Q: The target is flavodoxin from Bacillota: MKSIIIYTTRYGCTAEVARRIQKELGDECTIIDIKKESVPLLDTFDTVILGGSIYIGKVQKEMTLFCTTNLEQLLTKKIGLYISAGAQTQEECYKELLGAFPSELHAHATTKNVLGYAFSFDKMRFFDKLIMKKIKGNAVNTATYFEERIAQFAKGITAGTTYNETSQAF

The starting binder is a nanobody, numbered sequentially along its chain: QVQLQESGGGLVQPGGSLRLSCAASGSLSNFFAMGWYRQVPGKERELVATILSNGAINFADSARGRFTISRGNAKNTVYLQMNNLKPEDTAVYYCWSEKLGLVFQRTWGQGTQVTVSS

The two are predicted to dock like this:
């Protein structure tokens, strides 16, 4: 399996999730920050993992543009989808995941989940921003990594749909 | 565990219509996506249609314009309306659902046969 992780990140959470997925998948996994590097030709990869960070309820535009521009080719690949969420509740984080990627990719994906959480300092009220700076000293670096979800996500990529116990009944 | 039961399959002439139903039992009220795959014997399963929890709908090219997917009022049921059926639509149709949590889970039904022949 030759895989690539393509991500956008605002606070570093999505990038760290990518590194943890790579660790689970092994050395044949390439990582690309789409905002810093050109994405190599996808022809040689059978698996593409797309990771988005959420800012003000939306995935960053670079991820959206990549997905829409390359949609036809992406639909020929095994796809994993993840985000670093920004919302306060799990239900809203799942809505952020839904909105982060085209519905065609969601229909096609082998696995998907919310794998991290990054605190959205820019949406806080002024007073709340002051409190967070005093507590953290660096208000933009709060991140949570859902380690068991990351491990299960990576297993879902390597096993594909055949890892789903109910699908074996065919 | 979620269980899915398909119904509404059968034999129909070319140009005819069928309505497939998929009823979920168990805790499917918070699904992420549901939809339909089909499989011709000896071939790989192929996507037909998907409906996401936010209402977004996707169709395979072979189904677009002829098939409609919808959710029931109770949200535990998904329907596939198939119109202008062709012999190449002959397959076993499987309902599936997705749920998020600690693990991403995809569940399949047992399938319902659709046969289109004159």
């Amino acid at each position: 399996m030759k895989s690539i992780i393509i991500y956008t990140t605002r606070y570093g959470c999505t990038a760290e999730v990518a590194r943890r997925i790579q660790k689970e998948l092994g050395d044949e996994c390439t990582i690309i920050d789409i905002k810093k590097e050109s994405v190599p030709l996808l022809d040689t990869f059978d698996t593409v993992i797309l990771g988005g960070s959420i800012y003000i309820g939306k995935v960053q535009k670079e991820m959206t543009l990549f997905c829409t521009t390359n949609l036809e080719q992406l639909l020929t690949k095994k796809i994993g989808l993840y985000i670093s969420a920004g919302a306060q509740t799990q239900e809203e984080c799942y809505k952020e995941l839904l909105g982060a990627f085209p519905s065609e990719l969601h229909a096609h994906a082998t696995t998907k989940n919310v794998l991290g959480y990054a605190f959205s300092f820019d949406k806080m009220r002024f007073f709340d921003k002051l409190i967070m700076k005093k507590i953290k000293g660096n208000a933009v670096n709060t991140a949570t990594y859902f380690e068991e979800r990351i491990a299960q996500f990576a297993k879902g990529i390597t096993a594909g749909t055949t890892y789903n116990e109910t699908s074996q009944a065919f | 565990q979620v269980q899915l039961q398909e119904s509404g399959g059968g034999l129909v002439q070319p140009g005819g219509s069928l309505r497939l139903s998929c009823a979920a039992s168990g805790s499917l009220s918070n699904f992420f996506a549901m939809g339909w795959y089909r499989q011709v014997p000896g071939k790989e399963r192929e996507l037909v249609a998907t409906i996401l929890s936010n209402g977004a709908i996707n169709f395979a090219d072979s189904a677009r314009g002829r098939f409609t997917i919808s959710r029931g009022n109770a949200k535990n049921t998904v329907y596939l309306q198939m119109n202008n059926l062709k012999p190449e639509d002959t397959a076993v149709y499987y309902c599936w659902s997705e749920k998020l949590g600690l693990v991403f889970q995809r569940t399949w039904g047992q399938g319902t046969q659709v046969t289109v022949s004159s």

A: All structures and binding effects described here are inferred by computation, not observed.

Q: Predict the consequence of the binder mutation Gly101Glu for target engagement.

A: Probably weaker engagement, so the parent sequence stays. Gly101 in CDR3 makes a backbone hydrogen bond to target Asn113, whereas the glutamate variant cannot be placed reliably on the target. The loop may need glycine's small size or flexibility.

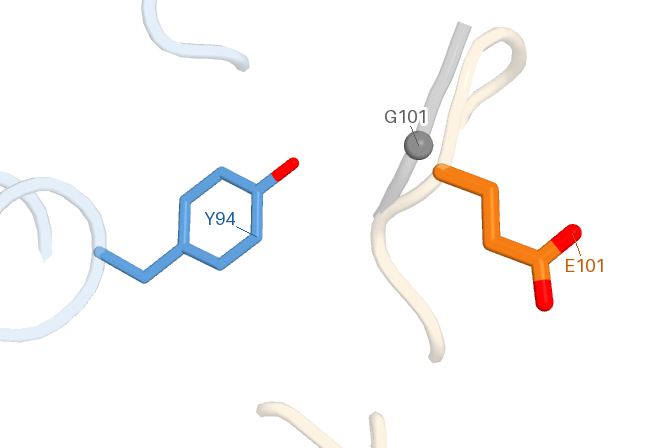
Gly101Glu near target Tyr94, with the old residue gray, the new side chain orange and target residues blue. Throughout, dashed lines are the polar contacts of just the one model drawn; only those that persist from model to model count as bonds in the text.

Q: Is Leu52Phe deleterious to binding of the target?

A: No; it is predicted to be advantageous and joins the parent sequence. Both side chains at this CDR2 position rest against target Leu98, Ser103 and His106, but the broader ring may cover that patch better. Elsewhere, binder Asn30 gains a hydrogen bond to target Tyr94, while binder Thr50 and Asn58 lose their packing against target Ala107 and Glu104, respectively.

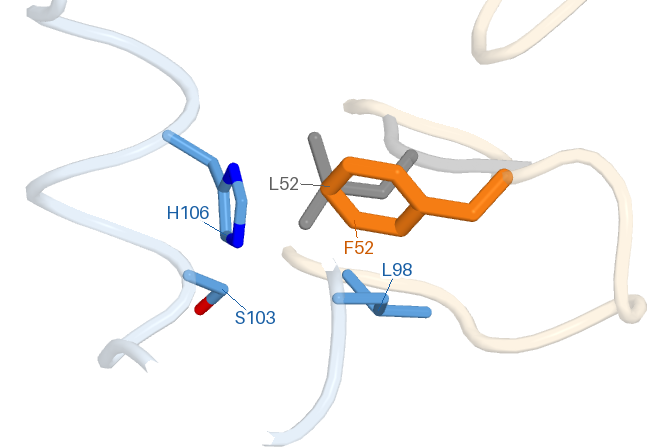
Leu52Phe with target Leu98, Ser103 and His106.

Q: Tell me whether Leu102Asp with Phe104Val leaves the nanobody binding better or worse than the parent sequence.

A: Better, by prediction, and both CDR3 mutations carry forward. Leu102 lies against target Glu148 and Arg149, whereas Asp102 forms a salt bridge with Arg149, plausibly a better match for a charged surface. Phe104 covers target Thr110, Thr111 and Lys112; Val104 instead meets target Gln152 through packing and a backbone hydrogen bond. Among other changes, binder Gly101 gains a backbone hydrogen bond to target Tyr94, and binder Arg106 trades its hydrogen bond to target Ala109 for contact with Tyr163. Neither mutation can be credited alone.

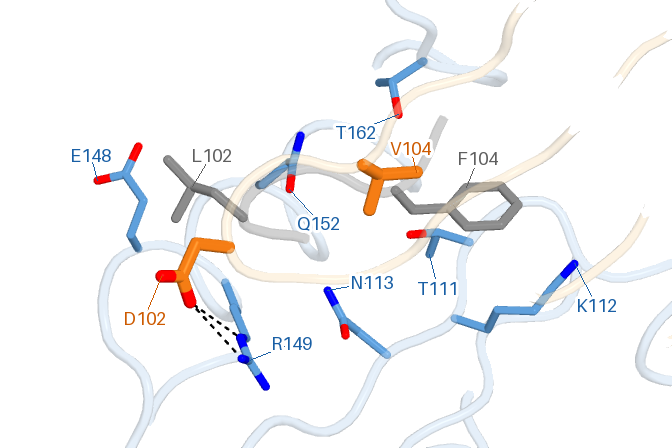
Leu102Asp and Phe104Val with target Thr111, Lys112, Glu148, Arg149 and Gln152.

Q: Following Leu100Phe, how does the binder compare with the parent sequence?

A: It is predicted to bind far worse, so leucine stays. Leu100 in CDR3 nestles against target Tyr94 and Lys112, while phenylalanine contacts Tyr94 and Leu97. Both are hydrophobic, so the rigid ring may simply have the wrong shape for this spot.

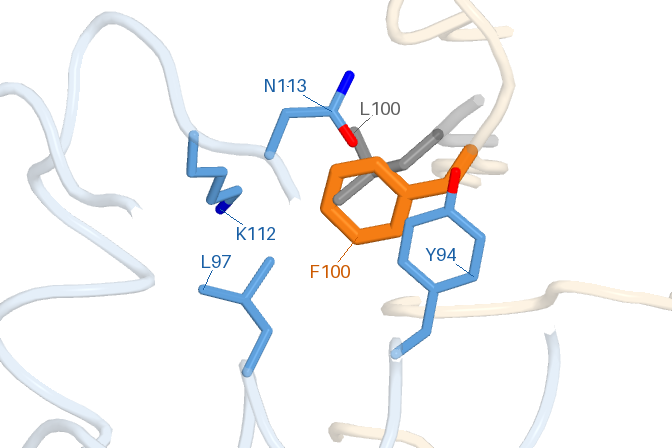
Leu100Phe with target Tyr94, Leu97, Lys112 and Asn113.

Q: Predict the consequence of Leu100Phe plus Gln105Val for target engagement.

A: Probably much weaker engagement, and neither is kept. Phe100 retains leucine's contact with target Tyr94 but not Lys112, and binder Asp102 comes close to the like-charged target Glu148. CDR3 position 105 only grazes target Asn164 with either side chain.

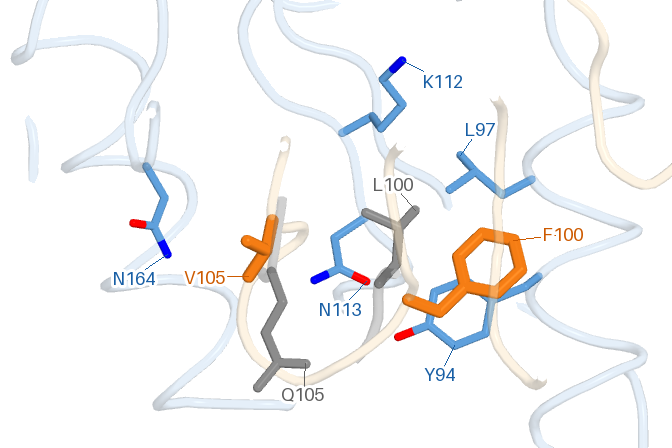
Leu100Phe and Gln105Val with target Tyr94, Lys112 and Asn164.

Q: Is Val103Asn deleterious to binding?

A: No, it is predicted to be neutral, and the parent sequence stands. Valine and asparagine at this CDR3 position both just brush target Gln152, which may be why polarity matters little. Binder Gln105 gains contact with target Thr166, without evident benefit.

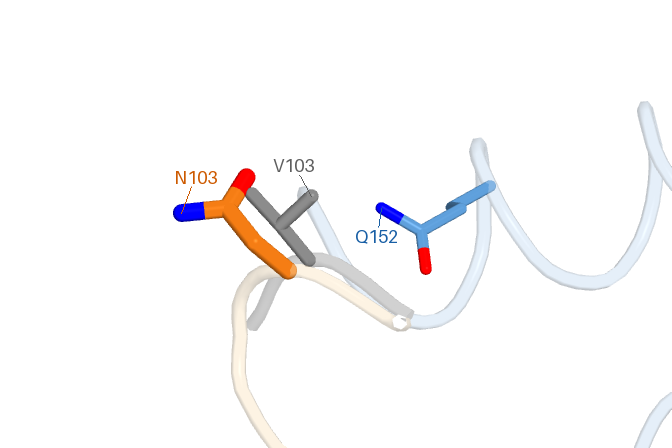
Val103Asn with target Gln152.

Q: Tell me whether Leu100Phe with Val103Asn leaves binding better or worse.

A: Far worse in the prediction, so the pair is dropped. Phe100 keeps target Tyr94 and Lys112 and adds Leu97, while binder position 103 still skims target Gln152. Binder Arg106 loses its contact with target Tyr163. Preserving leucine's partners is apparently not enough.

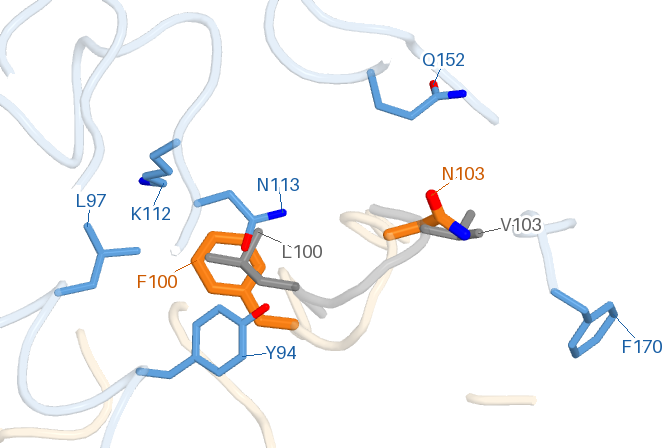
Leu100Phe and Val103Asn with target Tyr94, Leu97, Lys112 and Gln152.

Q: Following Asn58Val and Val103Asn, how does the binder compare with the parent sequence?

A: It is expected to bind better, and both mutations are adopted. In CDR2, Asn58 touches target Ala107, while Val58 reaches both Ala107 and Ser103. Binder position 103 remains at the fringe of target Gln152. Since Val103Asn alone looks neutral, Val58 is the likelier contributor, perhaps because a compact nonpolar group fits against those small helical residues.

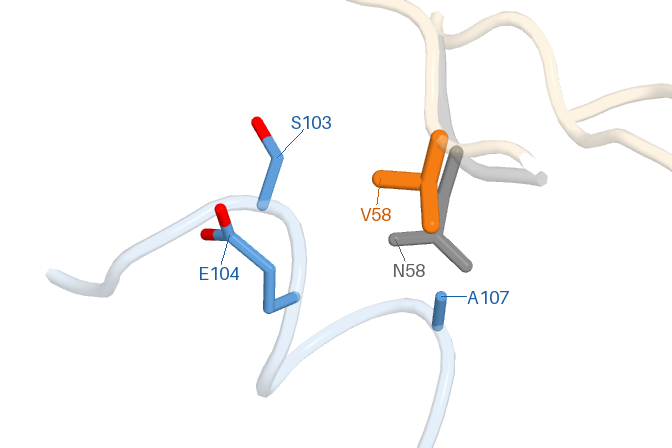
Asn58Val with target Ser103, Glu104 and Ala107.

Q: Predict the consequence of Leu100Phe with Asn103Glu.

A: Probably weaker engagement; the parent sequence is unchanged. Phe100 meets target Tyr94 and Lys112 as leucine does, and Glu103 has no lasting contact to replace asparagine's faint one with target Gln152. Backbone hydrogen bonds disappear from binder Gly101 to target Asn113 and from binder Asp102 to target Gln152, and binder Arg106 leaves target Tyr163. This suggests that CDR3 sits less well.

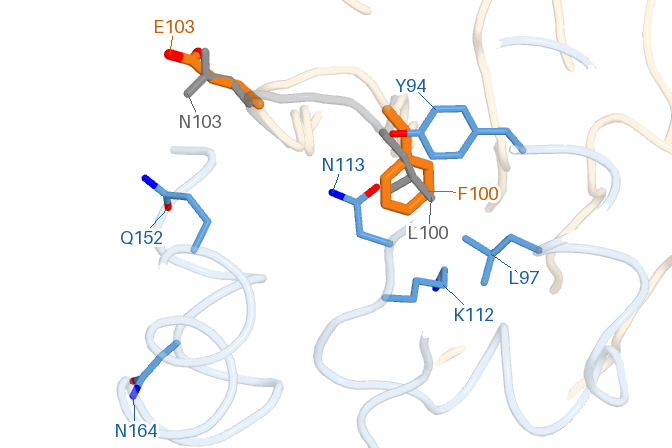
Leu100Phe and Asn103Glu with target Tyr94, Lys112, Asn113 and Gln152.

Q: Is Ser53Arg deleterious to binding?

A: Yes, it is predicted to be strongly deleterious and is discarded. Ser53 in CDR2 hardly reaches target Leu98. Arg53 forms a salt bridge with target Glu91, but the binder shifts, and its CDR1 residue Phe32 loses target Leu97, Leu98 and His106. The bridge and new contacts from framework Tyr37 and Glu44 seem poor compensation for that largely hydrophobic packing.

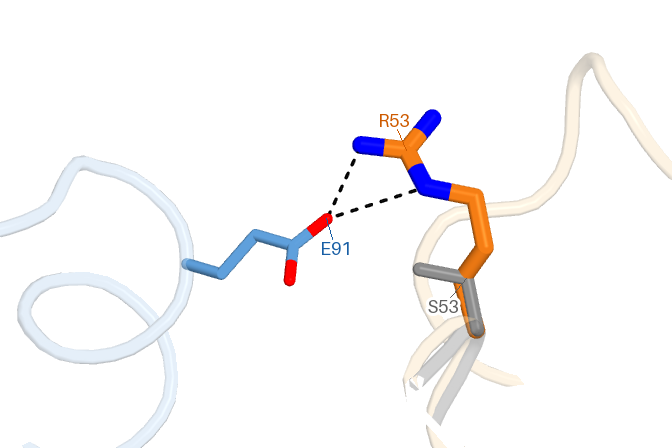
Ser53Arg with target Glu91, the old binder superimposed on the new pose.

Q: Tell me whether Leu100Phe with Gly101Thr leaves binding better or worse.

A: Far worse, as modelled, and neither carries forward. Phe100 holds target Tyr94 but loses Lys112. Thr101 keeps glycine's backbone hydrogen bond to target Tyr94 but not the one to Asn113, and binder Asp102 switches its backbone hydrogen bond from target Gln152 to Arg149. Added bulk may distort the loop, though this trial cannot separate the two mutations.

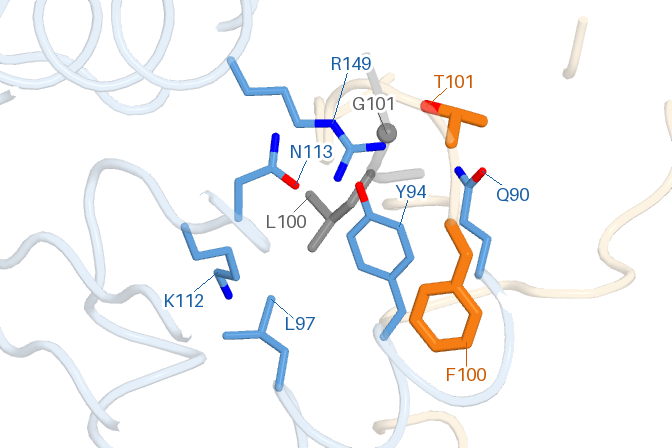
Leu100Phe and Gly101Thr with target Tyr94, Lys112, Asn113 and Arg149.

Q: Following Phe52Arg and Arg106Lys, how does the binder compare with the parent sequence?

A: Its predicted binding is far worse, so both are rejected. Arg52 keeps target Leu98, Ser103 and His106 but loses Ala107, and it brings charge to a partly nonpolar patch. In CDR3, Lys106 preserves arginine's hydrogen bond to the backbone of target Thr110, but gives up the contact with target Tyr163 and the backbone pairing with Asn164 and Thr166. Either mutation, or both, could be responsible.

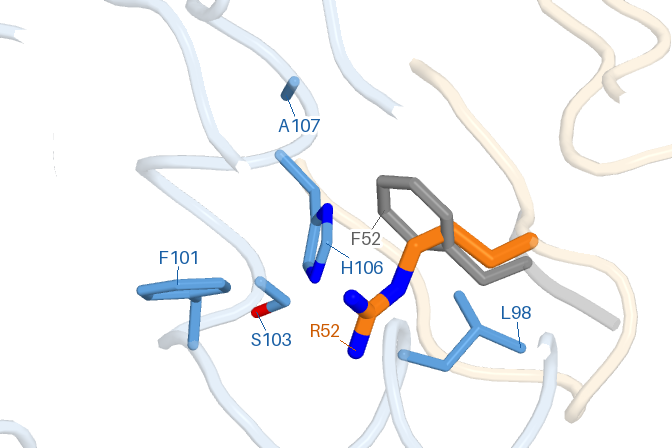
Phe52Arg with target Leu98, Phe101, Ser103, His106 and Ala107.

Q: Predict the consequence of Leu100Phe plus Gln105Val in the current parent sequence.

A: Probably much weaker engagement, so the pair is set aside. Phe100 adds target Asn113 to Tyr94 and Lys112, and binder position 105 has no stable partner before or after. Binder Gly101 and Asp102 lose their backbone hydrogen bonds to target Asn113 and Gln152, respectively, and binder Arg106 parts from target Tyr163. The ring may be accommodated at its neighbours' expense.

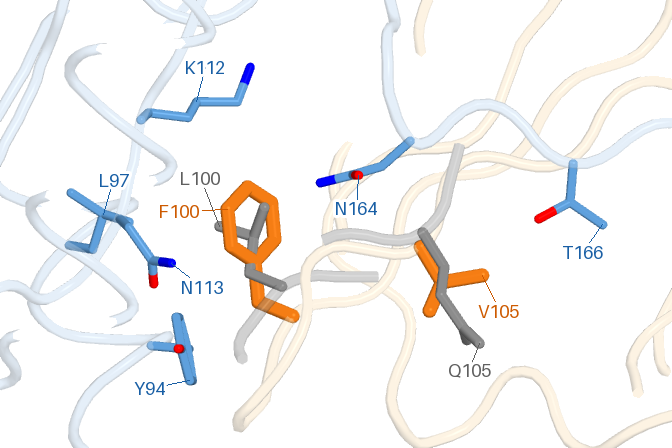
Leu100Phe and Gln105Val with target Tyr94, Lys112, Asn113, Asn164 and Thr166.

Q: Is Leu100Phe alone deleterious in this parent sequence?

A: Yes, it is computed to be deleterious, and leucine remains. Phe100 keeps target Tyr94 but loses Lys112, and binder Asp102 loses its backbone hydrogen bond to target Gln152. No single lost contact is shared by all the Phe100 trials, so a general mismatch of shape is the more plausible explanation.

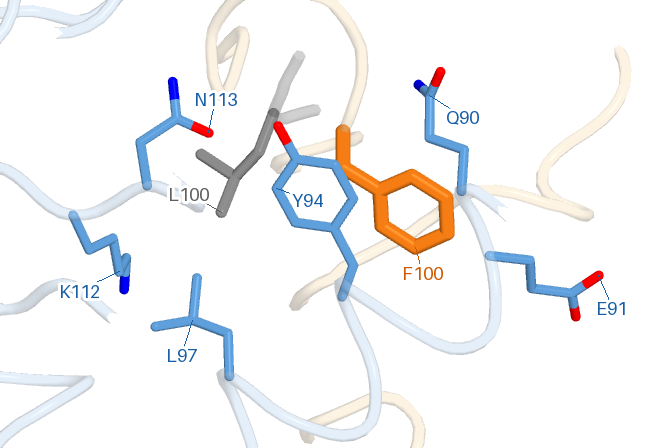
Leu100Phe with target Tyr94, Leu97, Lys112 and Asn113.

Q: Tell me whether Gln105Val alone leaves binding better or worse.

A: Neither; predicted binding looks about equal, and glutamine stays. Gln105 has no persistent contact, and valine only brushes target Asn164. Binder Thr107 and Trp108 gain hydrogen bonds to target Thr166 and Glu165, respectively, with no clear payoff. This points to Leu100Phe as the burden when the two are paired.

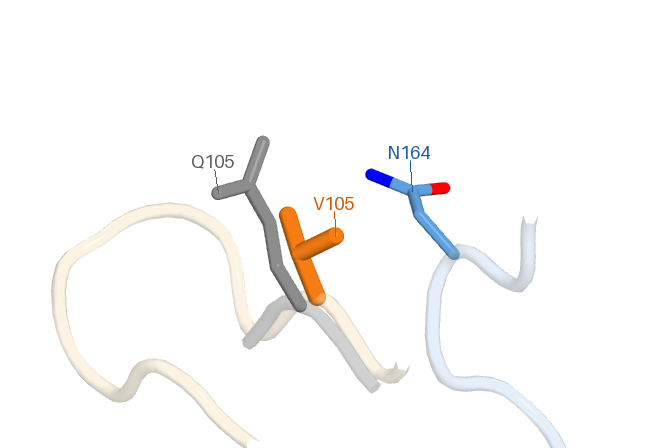
Gln105Val with target Asn164.

Q: Which design is best overall?

A: The one carrying Leu52Phe, Asn58Val, Leu102Asp, Val103Asn and Phe104Val. It is predicted to bind far better than the starting nanobody, with a confidently modelled interface.

Its sequence is: QVQLQESGGGLVQPGGSLRLSCAASGSLSNFFAMGWYRQVPGKERELVATIFSNGAIVFADSARGRFTISRGNAKNTVYLQMNNLKPEDTAVYYCWSEKLGDNVQRTWGQGTQVTVSS

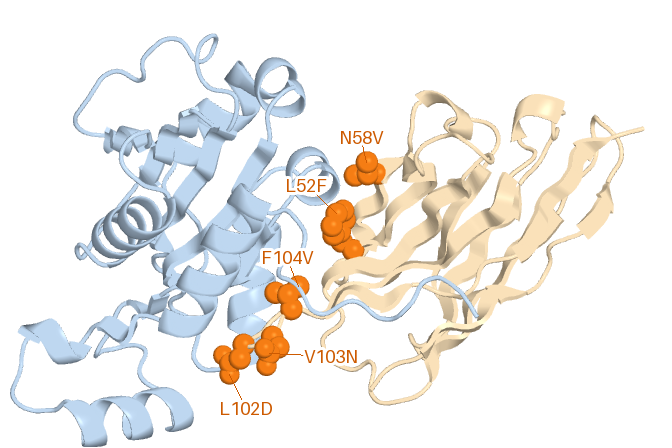
The whole final complex, with the target pale blue, the binder pale orange and side chains that differ from the start as orange spheres.

Q: What does this target want from a binder?

A: The predictions favor nonpolar cover for the target's helical patch. Binder Phe32 lies over target Leu97, Leu98 and His106, while an aromatic ring at binder position 52 and a compact valine at 58 extend the cover to target Ser103 and Ala107.

In CDR3, they favor Glu98 and Asp102 opposite target Lys112 and Arg149, leucine at 100 against target Tyr94 and Lys112, and glycine at 101 for backbone hydrogen bonds to target Tyr94 and Asn113. Binder Arg106 engages target Thr110, Tyr163, Asn164 and Thr166. Valine at binder position 104 is supported only alongside Asp102, and binder positions 103 and 105 tolerate asparagine and valine, respectively.

They disfavor phenylalanine at binder position 100, glutamate at 101, arginine at 53, and Phe52Arg combined with Arg106Lys. A new salt bridge or a larger side chain appears to be a poor trade when it disturbs the existing packing and backbone hydrogen bonds.